The target is a DUF2007 domain-containing protein from the Terrabacteria group.

Target sequence: MARPKTLVAAAEFDDRSQAEEAWALLNDAGIPANVETDPGPLGRRVVSRVFVHRRDLDEAQRVLTPYVTGLG

Starting antibody Fv, numbered sequentially along each chain: VH: QVQLPESGPRLVKPSETLSLTCSVSGESITNKHYAWTWIRQHPGKGLEWIGNIYSKGVRIYSPSLKTRLTISIDTSKNQFYLRLNSATAADTAVYYCARILIIKLSDLIVLQSMDVWGQGTTVTVSS VL: DIVMTQSPLSLPVTPGEPASISCRSSQSVVDDDGNNLLDWYLQKPGQSPQLLIYLASNRFSGVPDRFSGSGSGTYFTLKISRVEAEDVGVYYCMQSIKNPWTFGQGTKVEIK

In silico complex, binder last:
């Protein structure tokens, strides 16, 4: 399934549950997001990413920063 | 006295994978107040940020490199890694690992500054 | 990307005299709480960079008080009140408000 070019990854996770927590934070902030789990750029490694619209990327990363840095 | 020596091959052939290790001593890489980063310095140029890895494995990459880039962590060895596949001459640089000091400024704002740097390792991509 | 532009690129100085380096960002580096997410780093000859200033104006631990940072928004200044021989090297500003994090091109400070 091809991802629209307007969607960009805001962060990459080894654990899908972390990506889903990030998704929940974005939804709480009113930012539409999707979680996808697929092989990483180097093949068999499984990764989860949270995708947002390109126009929302800056705001999404600001909202996610406390979670990503382990402060929330 | 935290130290972050970088190691890995100094010569990489075009199209092959550039792989580096940062060995952290004097501090646990699982400490939540720190994160870890790779930065490179091209010949005759300034500094370029590559990407961050956080204590639980969350990664944020530079957009220009993200399709070729993997940063990973091994907590049992207290090391984190850089892999950059499909190397070209443009990847020739001095590579630094560094520690990011994380300080909560507010509920939404976090300081992230590189307070400890490795000594740097030169990687040349050439035939 | 936020482009960080430093001036001057080369700054020859006489020991004991002041030095001033400017850094301009193509977009604001101010967060929603008014913090300027701007760092200054010094790379001495043959060494790795070291943190001097964070949040535009705060000296990192162990940095001499002859170093001071100021500015806000898109324009920042690093000043050395009296340059010493150990202050030679390349100074970089860096912003961390937006991915990718970006550095200025560097200002080389050297003794005349």
């Amino acid at each position: 399934m091809a991802r629209p070019k307007t969607l960009v990854a805001a962060a990459e996770f080894d654990d899908r549950s972390q990506a889903e927590e990030a998704w929940a934070l974005l939804n709480d902030a009113g930012i539409p997001a999707n979680v996808e789990t697929d092989p990483g750029p180097l093949g068999r490694r499984v990764v989860s990413r949270v995708f947002v619209h390109r126009r929302d990327l800056d705001e999404a990363q600001r909202v996610l920063t406390p979670y990503v840095t382990g402060l929330g | 006295q935290v130290q972050l020596p970088e190691s890995g091959p100094r010569l990489v052939k075009p199209s092959e994978t550039l792989s580096l290790t940062c060995s952290v001593s004097g501090e646990s890489i699982t400490n939540k107040h720190y994160a870890w980063t790779w930065i490179r310095q091209h010949p005759g140029k300034g500094l370029e940020w590559i990407g961050n890895i956080y204590s639980k494995g969350v990664r944020i990459y530079s957009p220009s490199l993200k399709t070729r880039l993997t940063i990973s962590i091994d907590t049992s060895k207290n090391q984190f890694y850089l892999r950059l596949n499909s190397a070209t001459a443009a990847d020739t640089a001095v590579y630094y690992c560094a520690r990011i000091l994380i300080i909560k400024l507010s509920d939404l704002i976090v300081l992230q500054s590189m307070d400890v740097w490795g000594q740097g390792t030169t990687v040349t991509v050439s035939s | 990307d936020i482009v960080m532009t430093q001036s001057p690129l080369s700054l020859p100085v006489t020991p004991g005299e002041p030095a001033s380096i400017s850094c301009r960002s193509s977009q604001s580096v101010v967060d929603d709480d008014g913090n300027n997410l701007l760092d200054w780093y010094l790379q001495k000859p043959g060494q790795s960079p070291q943190l001097l200033i964070y949040l535009a104006s705060n000296r990192f631990s162990g940095v001499p008080d002859r170093f001071s940072g100021s500015g806000s928004g898109t324009y920042f200044t690093l000043k050395i009140s009296r340059v010493e021989a150990e202050d030679v090297g390349v100074y970089y500003c860096m912003q961390s408000i937006k991915n990718p994090w970006t550095f200025g091109q560097g200002t080389k400070v050297e003794i005349k």

Plausible as they may be, all structures and binding effects here are computed predictions, not measurements.

## Heavy position 59

Can the mutant with R to A at heavy position 59 out-bind the parent sequence, the best design so far? No, it is predicted to fall short. The replacement strips a long, positive side chain from CDR-H2. Neither antibody is placed reliably on the target, so no particular contact can be blamed.

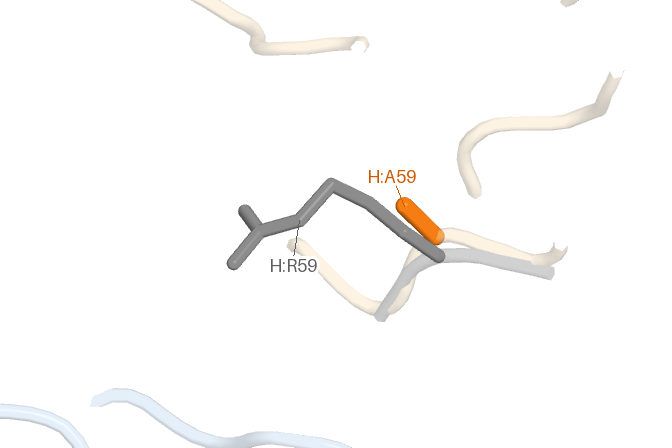
Heavy R to A at position 59, with the old binder laid onto the new pose and no target residue near enough to draw; close-ups show old side chains gray, new ones orange and target residues blue. In every panel, a dashed line is a polar contact in that particular model; the text follows the consensus of the predictions, so the two can differ.

## Heavy positions 58, 61 and 102

Do V to Y at position 58, Y to M at position 61 and I to Q at position 102, all heavy, reduce binding? Yes, the prediction is that they do. An aromatic ring changes places in CDR-H2 and a hydrophobic CDR-H3 residue turns polar. With the binding mode uncertain and the replacements combined, the cause stays open.

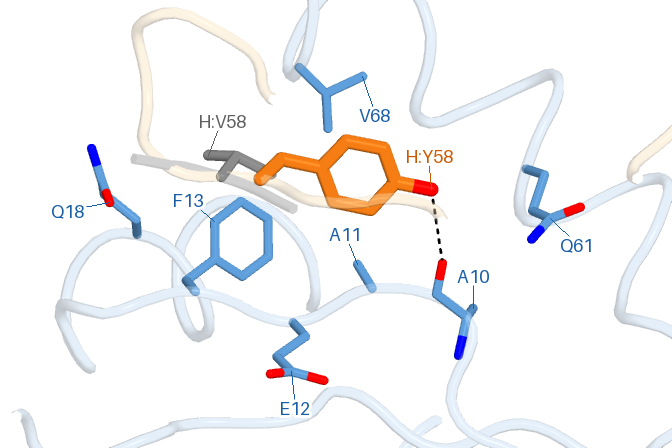
Heavy V to Y at position 58, with target residues including E12, F13 and V68.

## Heavy position 56

Is K to T at heavy position 56 harmful or helpful? Neither, according to the prediction. This CDR-H2 side chain loses length and charge, and the complex remains too uncertain to interpret.

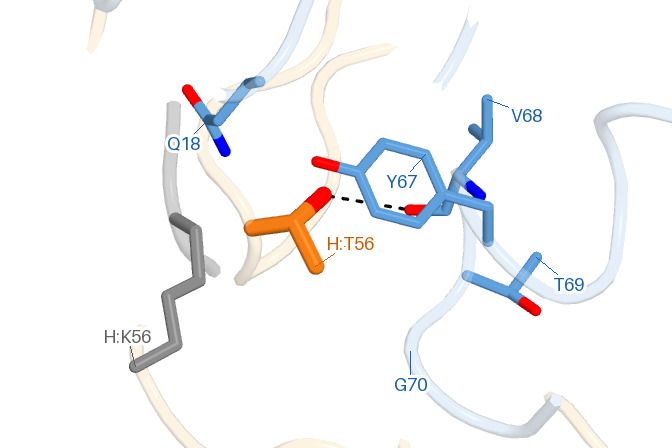
Heavy K to T at position 56, with target Q18 and Y67 through G70.

## Heavy position 108

For binding, is the mutant with L to W at heavy position 108 an upgrade or a downgrade? It is modelled as a sideways move. Tryptophan adds hydrophobic surface to CDR-H3, but the antibody still finds no definite position on the target.

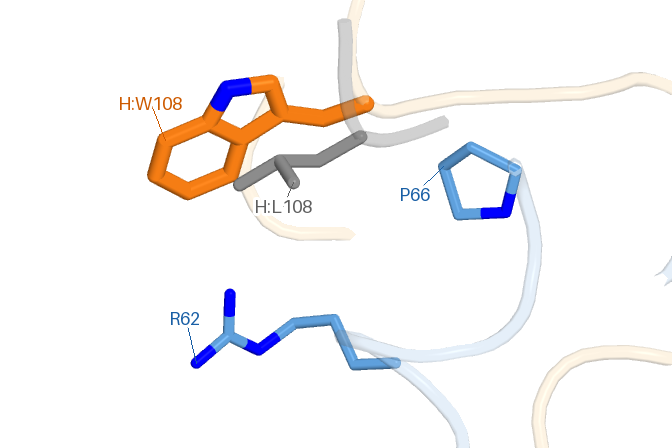
Heavy L to W at position 108, with target R62 and P66.

## Heavy position 59 again

Can R to E at heavy position 59 beat the parent sequence? No, predicted binding falls short. Reversing this CDR-H2 charge is unfavorable, as removing it was. That suggests the arginine is useful, though no dependable structure shows why.

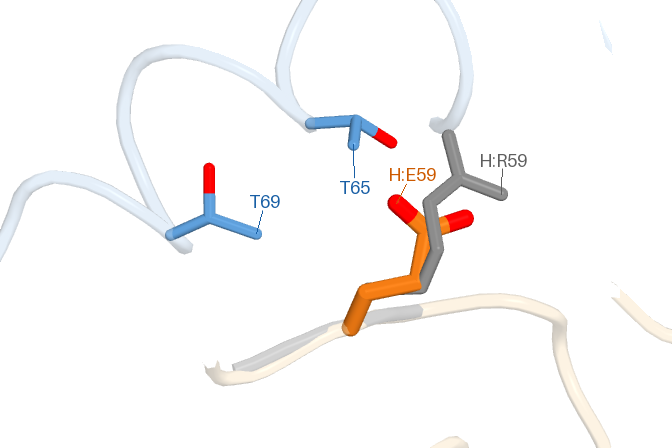
Heavy R to E at position 59, with the old binder laid onto the new pose and target T65 and T69 drawn.

## Heavy positions 32, 60 and 104

Do K to R at position 32, I to L at position 60 and K to Q at position 104, all heavy, weaken binding? Yes, it is expected to weaken. The replacements in CDR-H1 and CDR-H2 are conservative, while the one in CDR-H3 removes a charge. None is tested alone, and no trustworthy contacts separate them.

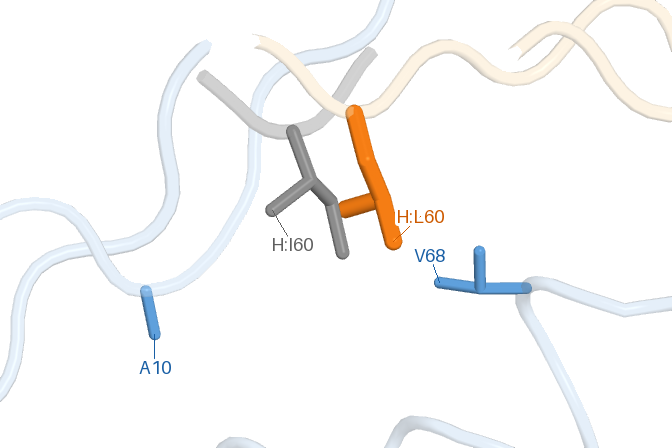
Heavy I to L at position 60, with target A10 and V68.

## Heavy positions 58, 107 and 108

Is it harmful or helpful to combine V to L at position 58, D to G at position 107 and L to F at position 108 in the heavy chain? Harmful, by prediction. Hydrophobic residues grow in CDR-H2 and CDR-H3, and glycine trades a charge for flexibility. The placement is again unresolved, leaving the loss unexplained and the starting antibody still the parent sequence.

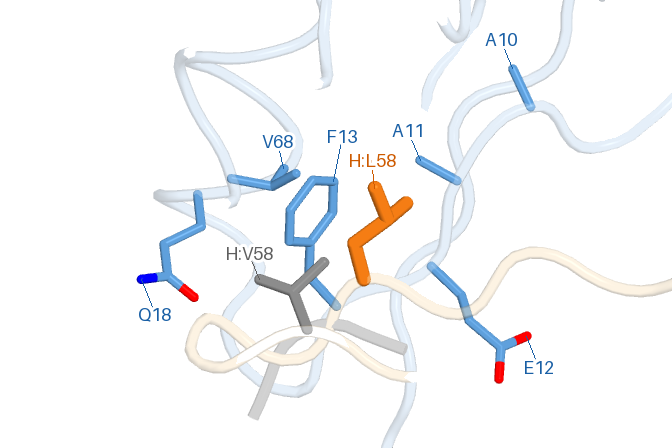
Heavy V to L at position 58, with target residues including E12, F13 and V68.

## Heavy position 110

Is the mutant with V to Y at heavy position 110 an upgrade or a downgrade? A large predicted upgrade. With valine at this CDR-H3 position, the complex is ill defined. With tyrosine it takes a clear shape, the ring resting against target T65 and P66 in a helix and L71 in the loop that follows. A broad ring can probably span these nonpolar surfaces where a short valine cannot. This mutant becomes the parent sequence.

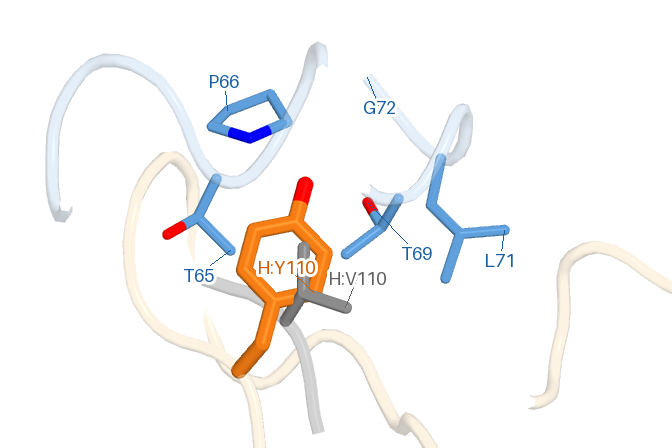
Heavy V to Y at position 110, with target T65, P66, T69, L71 and G72.

## Heavy position 102

Can the mutant with I to P at heavy position 102 out-bind this parent sequence? No, it is computed to fall far short. The CDR-H3 isoleucine lies against target T69 and L71, and with proline the whole arrangement becomes uncertain. Proline offers less hydrophobic reach and constrains the backbone, so it may both remove packing and distort the loop carrying heavy Y110.

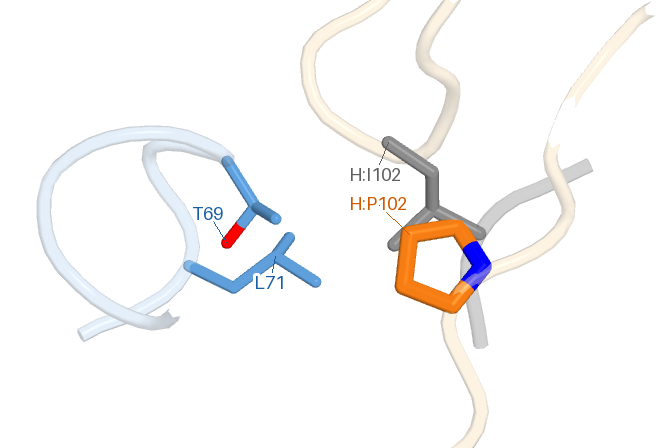
Heavy I to P at position 102, with target T69 and L71.

## Heavy position 57

Does G to Y at heavy position 57 reduce binding? Yes, sharply, in the model. The CDR-H2 glycine only grazes target E12, yet the tyrosine mutant no longer docks convincingly. There may be no room for a ring, or the loop may need a backbone shape that glycine adopts easily.

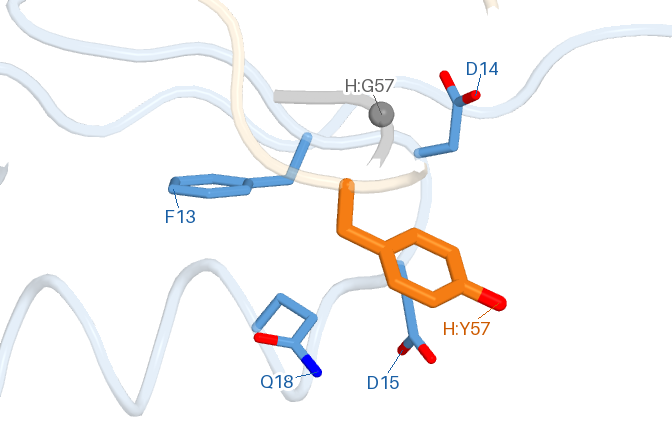
Heavy G to Y at position 57, with target F13, D14, D15 and Q18.

## Light position 31

Is D to E at light position 31 harmful or helpful? Helpful, the prediction says. The CDR-L1 aspartate has no lasting contact with the target, whereas glutamate forms a salt bridge with target R62. Its extra methylene group probably brings the same charge within reach. Heavy Y110 also gains a hydrogen bond to the backbone of target G72. The replacement joins the parent sequence.

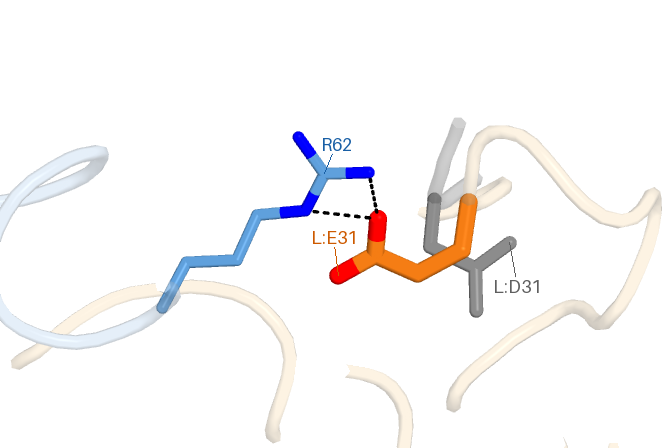
Light D to E at position 31, with target R62.

## Heavy position 57 again

Is G to L at heavy position 57 an upgrade or a downgrade? A predicted downgrade. Glycine brushes target E12, and leucine brushes E12 and D14 without packing firmly. These acidic neighbors offer little to a hydrophobic side chain. Since tyrosine also fares poorly, this position seems to need glycine's small size or backbone freedom.

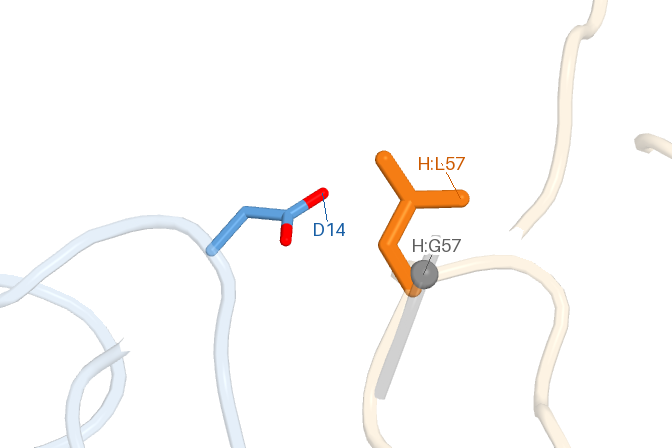
Heavy G to L at position 57, with target D14.

## Light position 97

Can the mutant with I to N at light position 97 out-bind the parent sequence? Yes, it is predicted to. Neither residue at this CDR-L3 position keeps contact with the target, but heavy L108 now settles against target R62. The benefit may be indirect, through a shift in neighboring loops, though the contacts do not show how. The asparagine is carried forward.

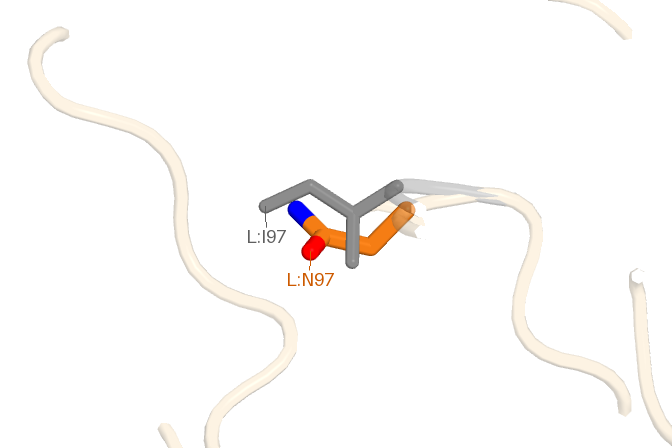
Light I to N at position 97, with no target residue near enough to draw.

## Heavy position 104

Does K to R at heavy position 104 reduce binding? No, computed binding holds about level. The CDR-H3 lysine hydrogen-bonds to the backbone of target G72, while arginine only skims L71 and G72. Heavy Y110 loses its bond to G72 too, so these bonds to the end of the target chain may contribute little. The parent sequence keeps its lysine.

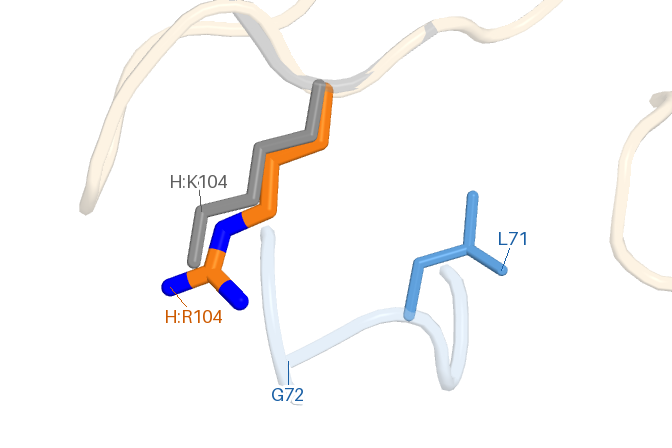
Heavy K to R at position 104, with target L71 and G72.

## Light position 98

Is K to R at light position 98 harmful or helpful? Neither, as modelled. Both CDR-L3 side chains lean on target D58 and form a salt bridge with it. Arginine appears to do the same job, and the parent sequence is unchanged.

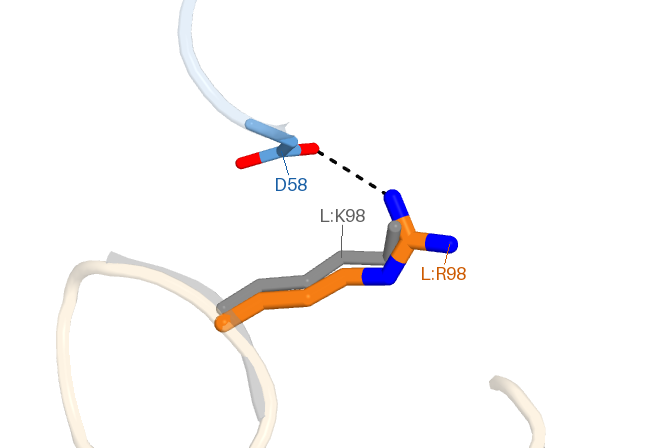
Light K to R at position 98, with target D58.

## Heavy positions 54 and 112, light position 98

Is the mutant with Y to F at heavy position 54, Q to F at heavy position 112 and K to Y at light position 98 an upgrade or a downgrade? An upgrade in predicted binding. In CDR-H2, F54 covers target V68 and T69 just as tyrosine does. In CDR-H3, F112 sits against target T65, which glutamine hardly reaches. Light Y98 stays against target D58 but gives up the salt bridge.

Nearby, light N99 gains contact with target L57 and hydrogen-bonds through its backbone to D58. Heavy Y110 switches its hydrogen bond from the backbone of target G72 to that of L71, and heavy K56 loses a backbone bond to target Q18. Better packing plausibly outweighs the losses, but no single replacement can take the credit. All three are kept.

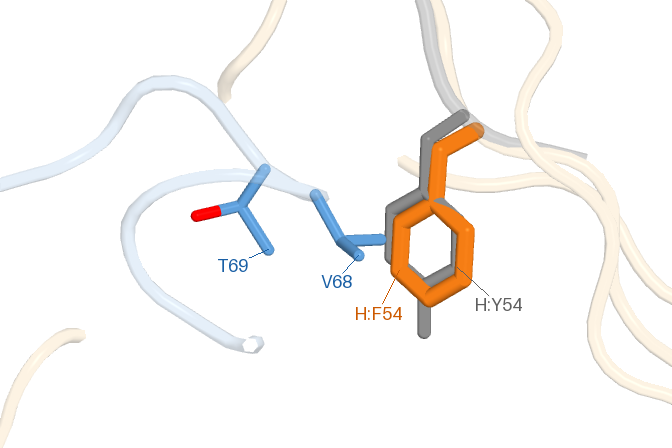
Heavy Y to F at position 54, with target V68 and T69.

## What the target wants

That last mutant is the best design, with a well-defined modelled interface and far better predicted binding than the start. It carries heavy F54, Y110 and F112 and light E31, N97 and Y98.

Final sequence: VH: QVQLPESGPRLVKPSETLSLTCSVSGESITNKHYAWTWIRQHPGKGLEWIGNIFSKGVRIYSPSLKTRLTISIDTSKNQFYLRLNSATAADTAVYYCARILIIKLSDLIYLFSMDVWGQGTTVTVSS VL: DIVMTQSPLSLPVTPGEPASISCRSSQSVVEDDGNNLLDWYLQKPGQSPQLLIYLASNRFSGVPDRFSGSGSGTYFTLKISRVEAEDVGVYYCMQSNYNPWTFGQGTKVEIK

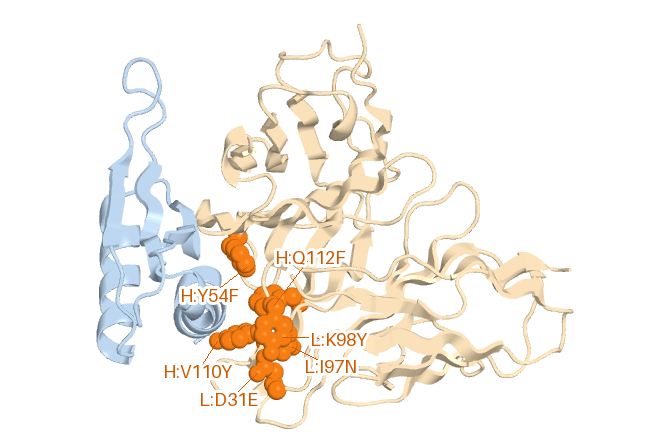
The whole final complex, with the target pale blue, the binder pale orange and side chains that differ from the start as orange spheres.

The predictions favor aromatic and aliphatic side chains over the target's last helix and tail, from R62 to L71. Tyrosine at heavy 110, spanning target T65, P66 and L71, gives the largest gain. Heavy I102, L108, F112 and F54 pack around it, and heavy V58 meets target F13 and V68.

At the edges, they favor matching charges of sufficient length. Light E31 reaches target R62, and heavy R59 forms salt bridges with target E12 and D14, which may explain why alanine and glutamate do worse there. Heavy Y61 adds a hydrogen bond to target E12. Target D58 appears not to require a positive partner, since light Y98 and N99 engage it without one. Away from direct contact, asparagine is preferred to isoleucine at light 97.

The predictions argue against proline at heavy 102, bulky side chains at heavy 57, and removing or reversing the charge at heavy 59. They show no advantage in exchanging lysine for arginine at heavy 104 or light 98.